Reading the interface of a minibinder against thioredoxin

The starting design is a 66-residue minibinder that lays its second strand along the surface of a thioredoxin from Bacteroidota.

Target sequence: MMKTIENNKDYETLIGQEKPILLDFYADWCGPCQSLLPIVEKLATEYEGKIEIQKVNVDKNSGLASKFGVRSIPSLFFLKKGKVVDKLNGAVPESVIREKLEVLLN

Starting binder sequence: MRWYEVKVFAVDENGRPQRPAAAVAEDDLPEFLAGVRDPEELAEQPGREAPEAWERLEIEVRRIRR

Predicted structure:
């Protein structure tokens, strides 16, 4: 089951660890987000131990959404060493996400 | 803040495949729509080579009630 960022402390803990990170910004009312979530959950299981994959509800974490400049959802942010190294917008196909996760491991 | 669901269809001789859908914040809608015409954004999968296959873009914008 994919972890959820509940507050800024969770985020600070997350970026303090060494594994690469994928953050999925979403909202409960966002249809495209709901379509993407099961795909990201599957990938979270597949990449367990290699990439930290977590979700962020923009309604509950407006400060974090603002910090990342979230202008559309779903938005996927790929982080390495606490820095954003790539981004995807919209409910993109699984293969697109997987390709970027493989790059992120490199 | 208001959000809009945006769907973009790249119409070609074989149909109108839909690009990834998104909810877009009101203040960002103009920039989002301007970016839809970027050749790299016209491909079905971002980061891949984009074929010049479409004849027109159909864009649906719907206000999200929440």
């Amino acid at each position: 089951m994919m972890k959820t960022i509940e507050n800024n402390k969770d985020y600070e803990t997350l970026i303090g660890q060494e594994k690469p990170i994928l953050l999925d910004f979403y909202a409960d009312w966002c249809g495209p987000c709901q379509s993407l979530l099961p795909i990201v959950e599957k990938l979270a299981t597949e990449y367990e131990g290699k990439i930290e994959i977590q979700k962020v509800n923009v309604d509950k974490n407006s400060g974090l959404a603002s910090k990342f400049g979230v202008r559309s959802i779903p938005s996927l942010f790929f982080l390495k060493k606490g820095k954003v190294v790539d981004k995807l917008n919209g409910a993109v196909p699984e293969s697109v996400i997987r390709e970027k996760l493989e790059v992120l491991l490199n | 803040m208001r959000w809009y669901e945006v769907k973009v269809f790249a119409v070609d001789e074989n149909g109108r495949p839909q690009r990834p859908a998104a909810a877009v914040a009101e203040d960002d809608l103009p920039e989002f729509l301007a970016g839809v015409r970027d050749p790299e954004e016209l491909a079905e999968q971002p980061g891949r080579e984009a074929p010049e296959a479409w004849e027109r873009l159909e864009i649906e914008v719907r206000r999200i009630r929440r």

Target residues are always identified as such, and all others belong to the binder. On the second strand, A21, A23 and A25 form backbone hydrogen bonds with target A91, I73 and R71, respectively. A21 also rests against target P32, A23 against target W29, C30 and I73, V24 against target S72, and P20 against target G90, A91 and V92.

From the first strand, W3 covers target W29, S72 and I73, while E5 meets target P32. In the first helix, D28 and E31 contact target R71, with E31 forming a salt bridge. In the second, Q45 and P46 lean on target V96. Near the chain's end, I64 and R66 lie against target W29, and R66 pairs with target D59.

All structures and binding changes here come from computation, not experiment.

R16, on the second strand, has no lasting contact with the target. Does R16→E improve affinity? Yes, predicted affinity improves, and this candidate becomes the current lead. E16 makes no lasting contact either, but target R71 now touches W3 and A25 and trades its salt bridge with E31 for one with D27. Any benefit of the charge reversal therefore seems indirect.

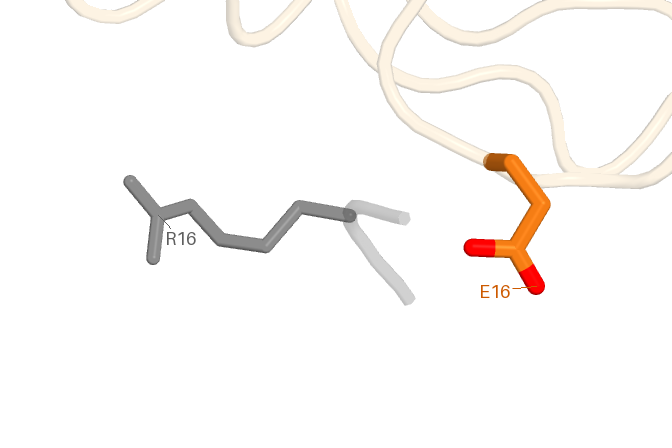
R16→E, with the old binder laid onto the new pose and no target residue near enough to draw; close-ups show the old side chain in gray, the new one in orange and target residues in blue. The close-ups each come from a single predicted structure, whose polar contacts are dashed; only those that persist from model to model count as bonds in the text.

E49 sits in a loop and has no steady partner on the target. Is E49→V worth pursuing? No, it is predicted to bind worse. The candidate cannot be placed reliably on the target, so its contacts offer no explanation.

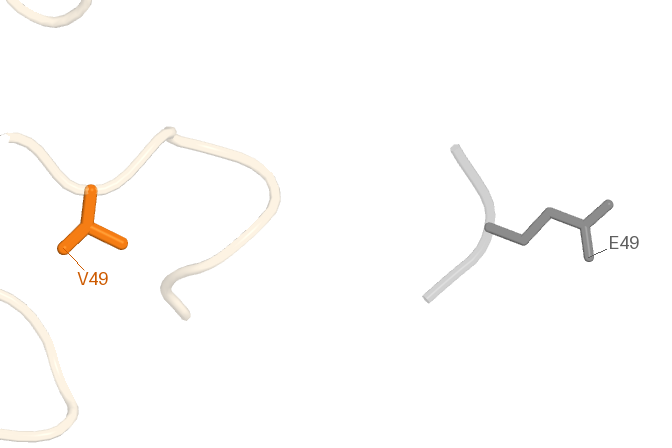
E49→V, with the candidate laid onto the earlier design's pose and no target residue near enough to draw.

In the current lead, neither P46 in the second helix nor E49 touches the target consistently. Is P46→L with E49→V a gain, a loss or neutral? A predicted loss. L46 grazes target V92, V49 finds no steady partner, and P20 loses its packing against target G90, A91 and V92. Since E49→V is unfavorable alone, it may be responsible here too.

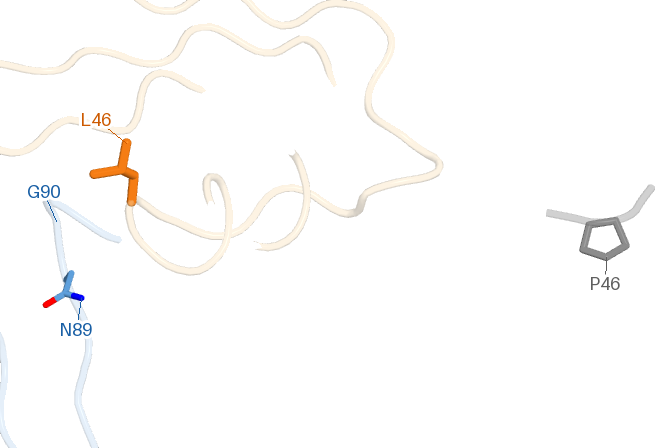
P46→L near target N89 and G90, with the old binder laid onto the new pose.

D28, in the first helix, rests against target R71, while P46 has no steady contact. Is binding weaker or stronger with D28→Q and P46→L? Stronger, by prediction, and both substitutions enter the current lead. Q28 stays against target R71, and L46 brushes target P93 and V96. Q45 gains a hydrogen bond to the backbone of target N89, although P20 loosens from target G90, A91 and V92. Leucine may suit the nonpolar patch it reaches, but neither substitution can be credited alone.

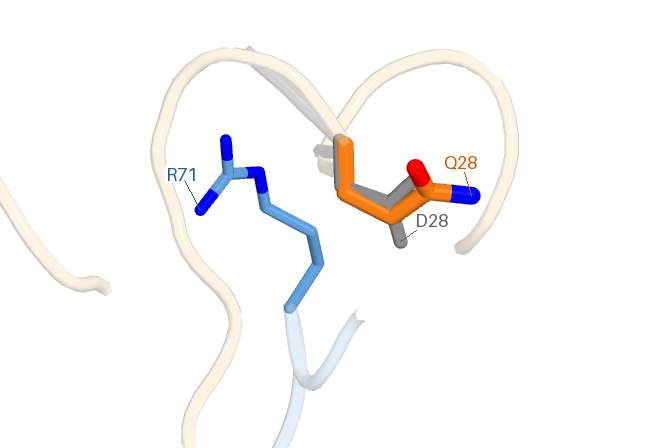
D28→Q beside target R71.

A22, in the middle of the second strand, lightly touches target P32, I73 and G90. Would A22→S disrupt binding? Yes, modelled binding weakens. S22 keeps those light contacts and adds one with target P74. A likely reason is that even a small hydroxyl group is awkward in this close, largely nonpolar space.

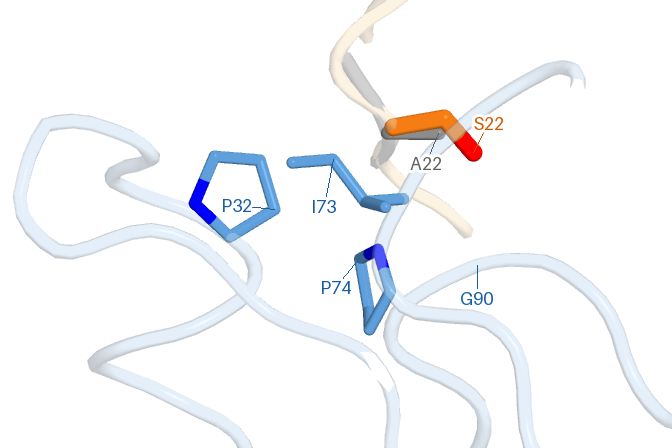
A22→S among target P32, I73, P74 and G90.

Q28 lies against target R71, and R63, on the third strand, has no regular target contact. Do Q28→D and R63→E together improve affinity? No, predicted affinity drops. D28 still meets target R71, and E63 has no steady partner, so the contacts do not explain the drop. It fits a preference for glutamine at position 28, but R63→E could also be the cause.

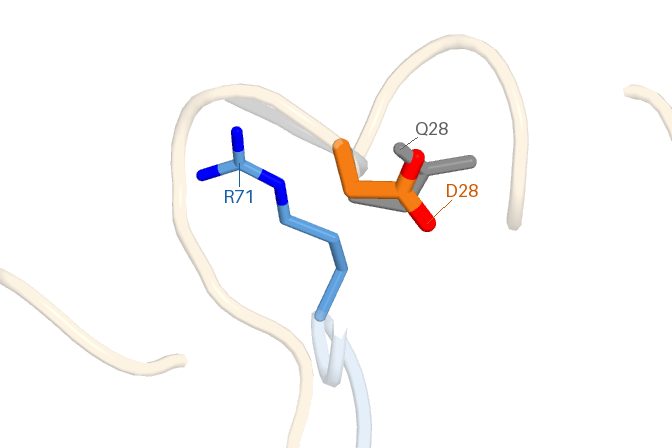
Q28→D beside target R71.

A25 touches target R71 and shares a backbone hydrogen bond with it. Is A25→P worth pursuing? Not for binding, which is predicted to be about the same, so the current lead keeps alanine. P25 only skims target R71 and S72, and the hydrogen bond disappears, consistent with proline's lack of a backbone NH. W3 loses contact with target R71 and S72, and V24 with target S72. A restored salt bridge between E31 and target R71 may offset these losses.

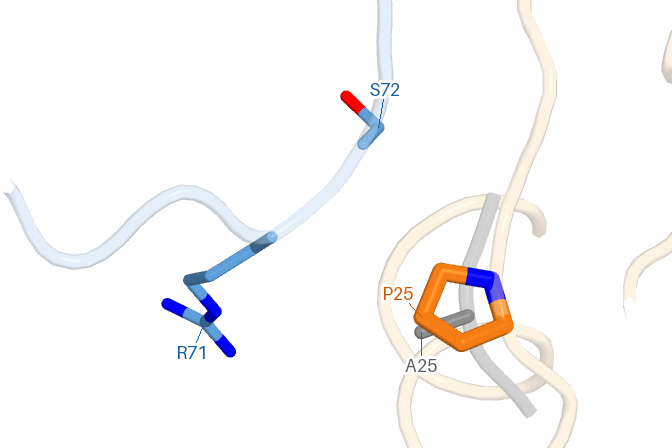
A25→P beside target R71 and S72.

A23 sits against target C30 and is hydrogen-bonded to the backbone of target I73. Does A23→L count as a gain, a loss or neutral? A large predicted loss. L23 keeps the bond and contacts target W29, C30, P32 and I73, while E5 comes away from target P32. Leucine probably crowds a site suited to a methyl group: touching more of the target need not mean fitting it better.

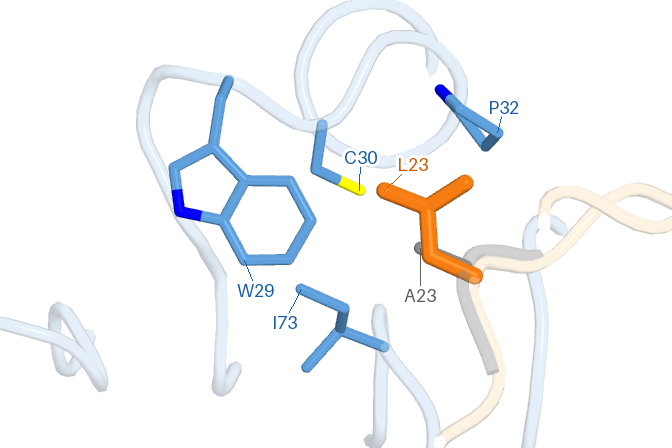
A23→L among target W29, C30, P32 and I73.

A21 rests on target P32 and pairs its backbone with target A91. Weaker or stronger: the binder with A21→M? Weaker, in the prediction. M21 preserves both interactions, so the contacts show no clear cause. The long, flexible side chain may be costly to accommodate without offering anything new.

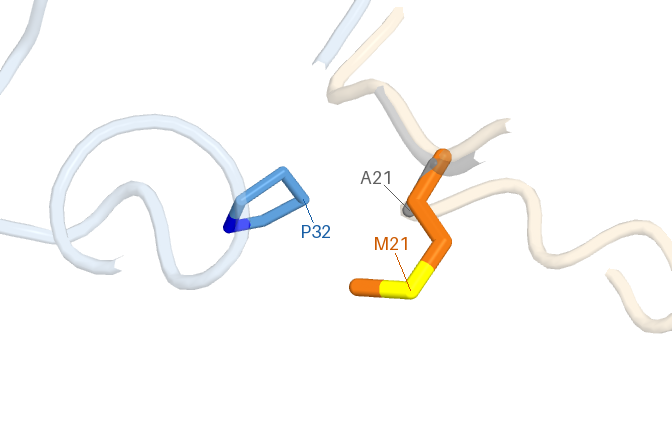
A21→M beside target P32.

D27, in the first helix, forms a salt bridge with target R71, and the loop residue G47 just reaches target V96. Would D27→E with G47→D disrupt binding? Yes, predicted binding falls sharply, and no dependable pose emerges. Lengthening the acid might upset the salt bridge, or replacing glycine might strain the loop, but the effects cannot be separated.

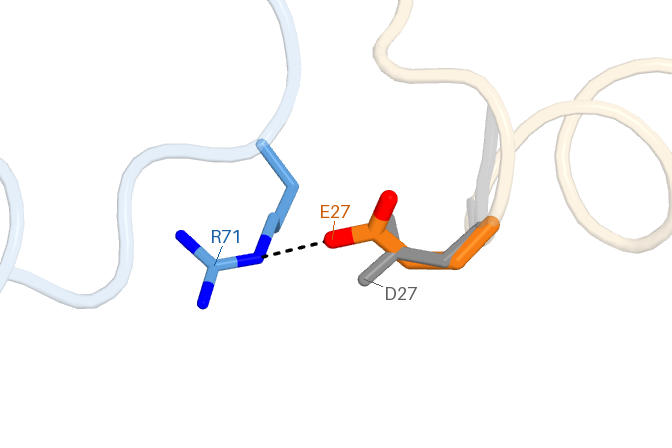
D27→E beside target R71.

E5 leans on target P32, and A25 holds target R71 through packing and a backbone hydrogen bond. Does combining E5→D with A25→P improve affinity? No, computed affinity drops. D5 hardly reaches target P32, and P25 touches target R71 without the bond. Target R71 gains a hydrogen bond with Q28 and a salt bridge with E31, while W3 and V24 lose the same contacts as with A25→P alone. Because that substitution is roughly neutral by itself, the shorter side chain at position 5 is the likelier cause.

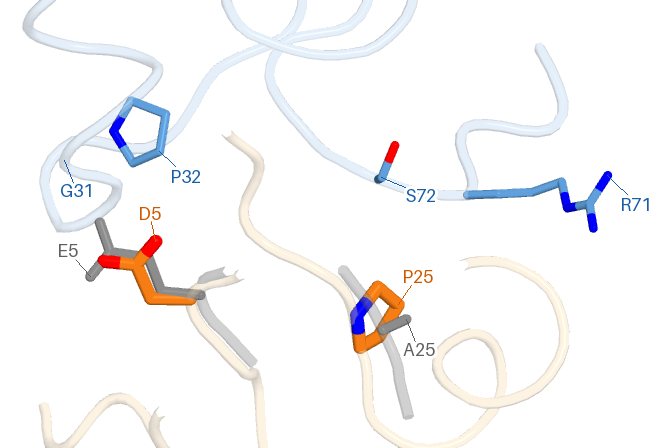
A25→P and E5→D with target G31, P32, R71 and S72.

A22 has only glancing contact with target P32, I73 and G90. Is A22→V worth pursuing? No, it is expected to bind far worse. V22 brushes target P32, S72 and I73, but A23 loses target C30 and V24 loses target S72. The branched side chain probably keeps the neighboring stretch of strand from settling.

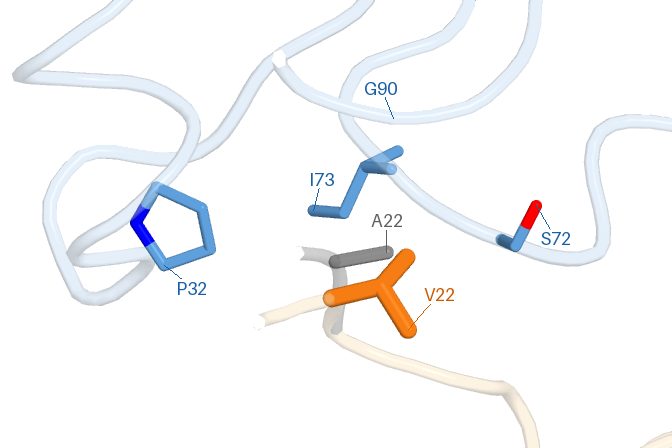
A22→V among target P32, S72, I73 and G90.

V24 lies against target S72, and Q45 hydrogen-bonds to the backbone of target N89. Gain, loss or neutral: V24→Q with Q45→T? A large computed loss, with no trustworthy pose to inspect. Valine favors strands, and threonine is shorter and less suited to helices than glutamine, so either substitution could contribute.

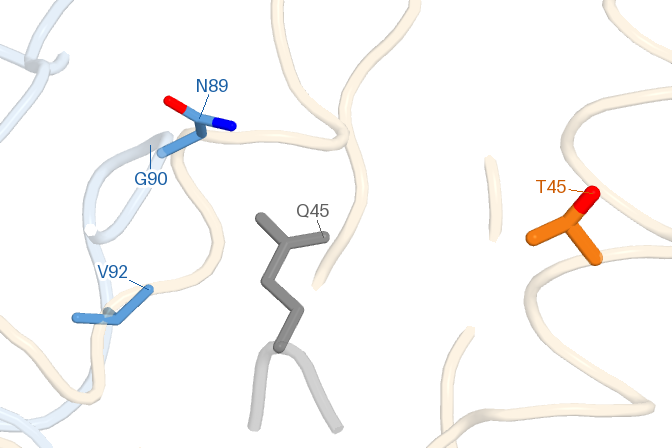
Q45→T near target N89, G90 and V92, with the candidate laid onto the earlier design's pose.

A21 contacts target P32 and the backbone of target A91, while Q45 bonds to target N89. Do A21→E and Q45→P make binding weaker or stronger? Much weaker, as modelled. E21 retains alanine's interactions. P45 lacks the hydrogen bond and only grazes target L88 and V96, while L46 settles against target V92. A charge beside a nonpolar ring and a proline in a helix are both plausible costs.

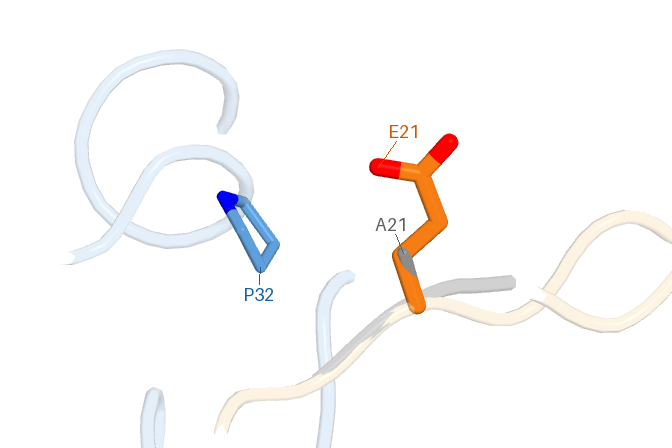
A21→E beside target P32.

A22 sits just within reach of target P32, I73 and G90. Would A22→F disrupt binding? Yes, severely, according to the prediction. F22 lies against target N89 and G90, Q45 adds packing and a backbone-to-backbone bond with target N89, and E31 pairs with target R71. However, W3 loses target R71 and S72, and V24 loses target S72. Taken with serine and valine, this suggests that position 22 has little room for anything beyond alanine.

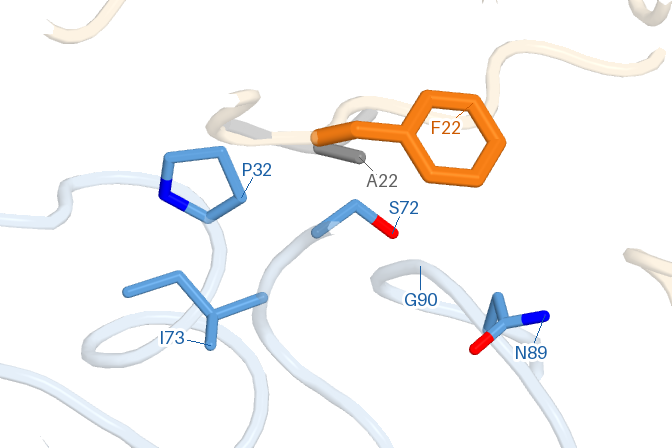
A22→F among target P32, S72, I73, N89 and G90.

A23 touches target C30 and pairs with the backbone of target I73. Does A23→N improve affinity? No, predicted affinity drops steeply. N23 keeps the backbone bond and meets target W29, C30 and P32. Since polar asparagine and nonpolar leucine both fare badly, size is the likely shared problem.

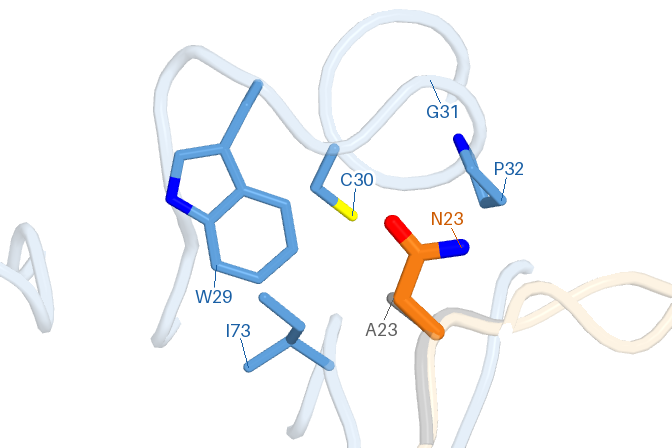
A23→N among target W29, C30, G31, P32 and I73.

E5 rests on target P32, and L46 lightly meets target P93 and V96. Is the candidate with E5→F and L46→D worth pursuing? No, it is predicted to bind far worse, and its position on the target is uncertain. A bulky ring may crowd target P32, or aspartate may be poorly tolerated by the nonpolar patch, but neither effect is isolated.

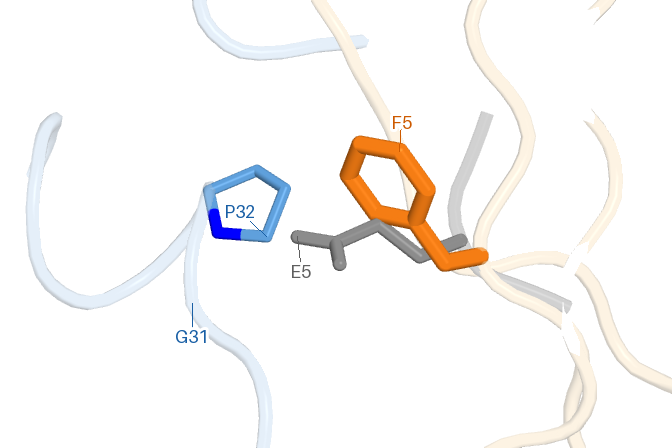
E5→F beside target G31 and P32.

P20, on the second strand, makes only faint contact with target A91. Is the binder weaker or stronger with P20→M? Stronger, by prediction, and this candidate becomes the current lead. M20 lightly touches target N89, G90, A91 and V92, while Q45 gives up its hydrogen bond to target N89. Flexible methionine may follow this target loop better than proline, though such light contacts leave the reason uncertain.

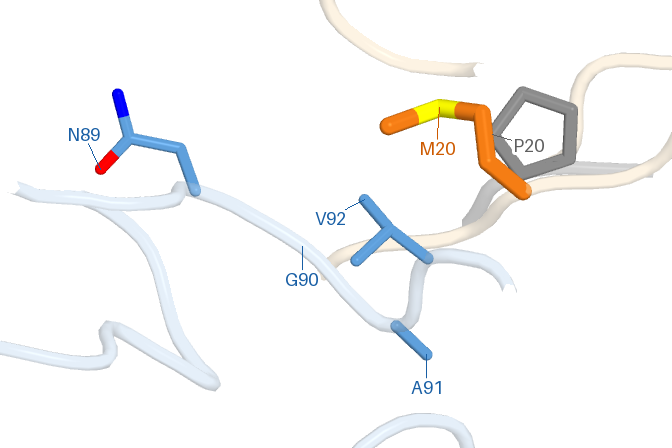
P20→M along target N89, G90, A91 and V92.

The best design overall carries R16→E, P20→M, D28→Q and P46→L. It is predicted to bind far better than the starting design, and its interface is modelled with confidence.

Final binder sequence: MRWYEVKVFAVDENGEPQRMAAAVAEDQLPEFLAGVRDPEELAEQLGREAPEAWERLEIEVRRIRR

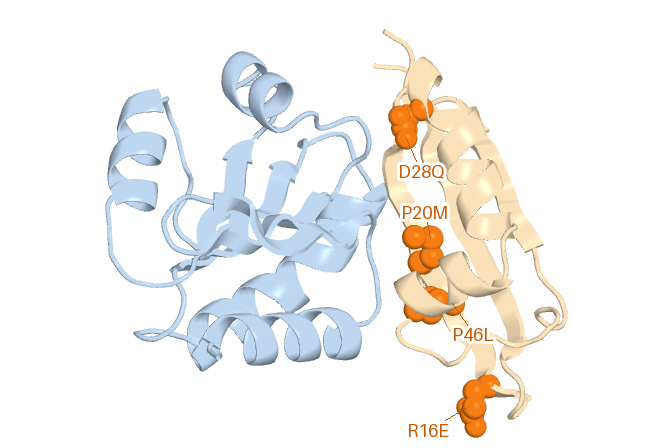
The whole final complex, with the target in pale blue, the binder in pale orange and side chains that differ from the start as orange spheres.

The predictions favor a binder strand lying close to this target, with backbone hydrogen bonds from positions 21, 23 and 25 to target A91, I73 and R71. Alanine is preferred at 21, 22 and 23, while position 25 tolerates proline despite losing its bond. Around that strand, the best design keeps aromatic W3 across target W29, R71, S72 and I73, V24 on target S72, and I64 and R66 on target W29, with R66 also paired to target D59. Alternatives to W3, I64 and R66 are untested.

At the edges, the favored combination has glutamate's reach at position 5 toward target P32, acidic D27 and polar Q28 at target R71, methionine at 20, and nonpolar L46 against target P93. Glutamate is also favored over arginine at 16 and over valine at 49, though neither position has a steady contact. Above all, the predictions advise against added bulk at positions 21 to 23, where every larger side chain tried lowers expected binding, even when it touches more of the target.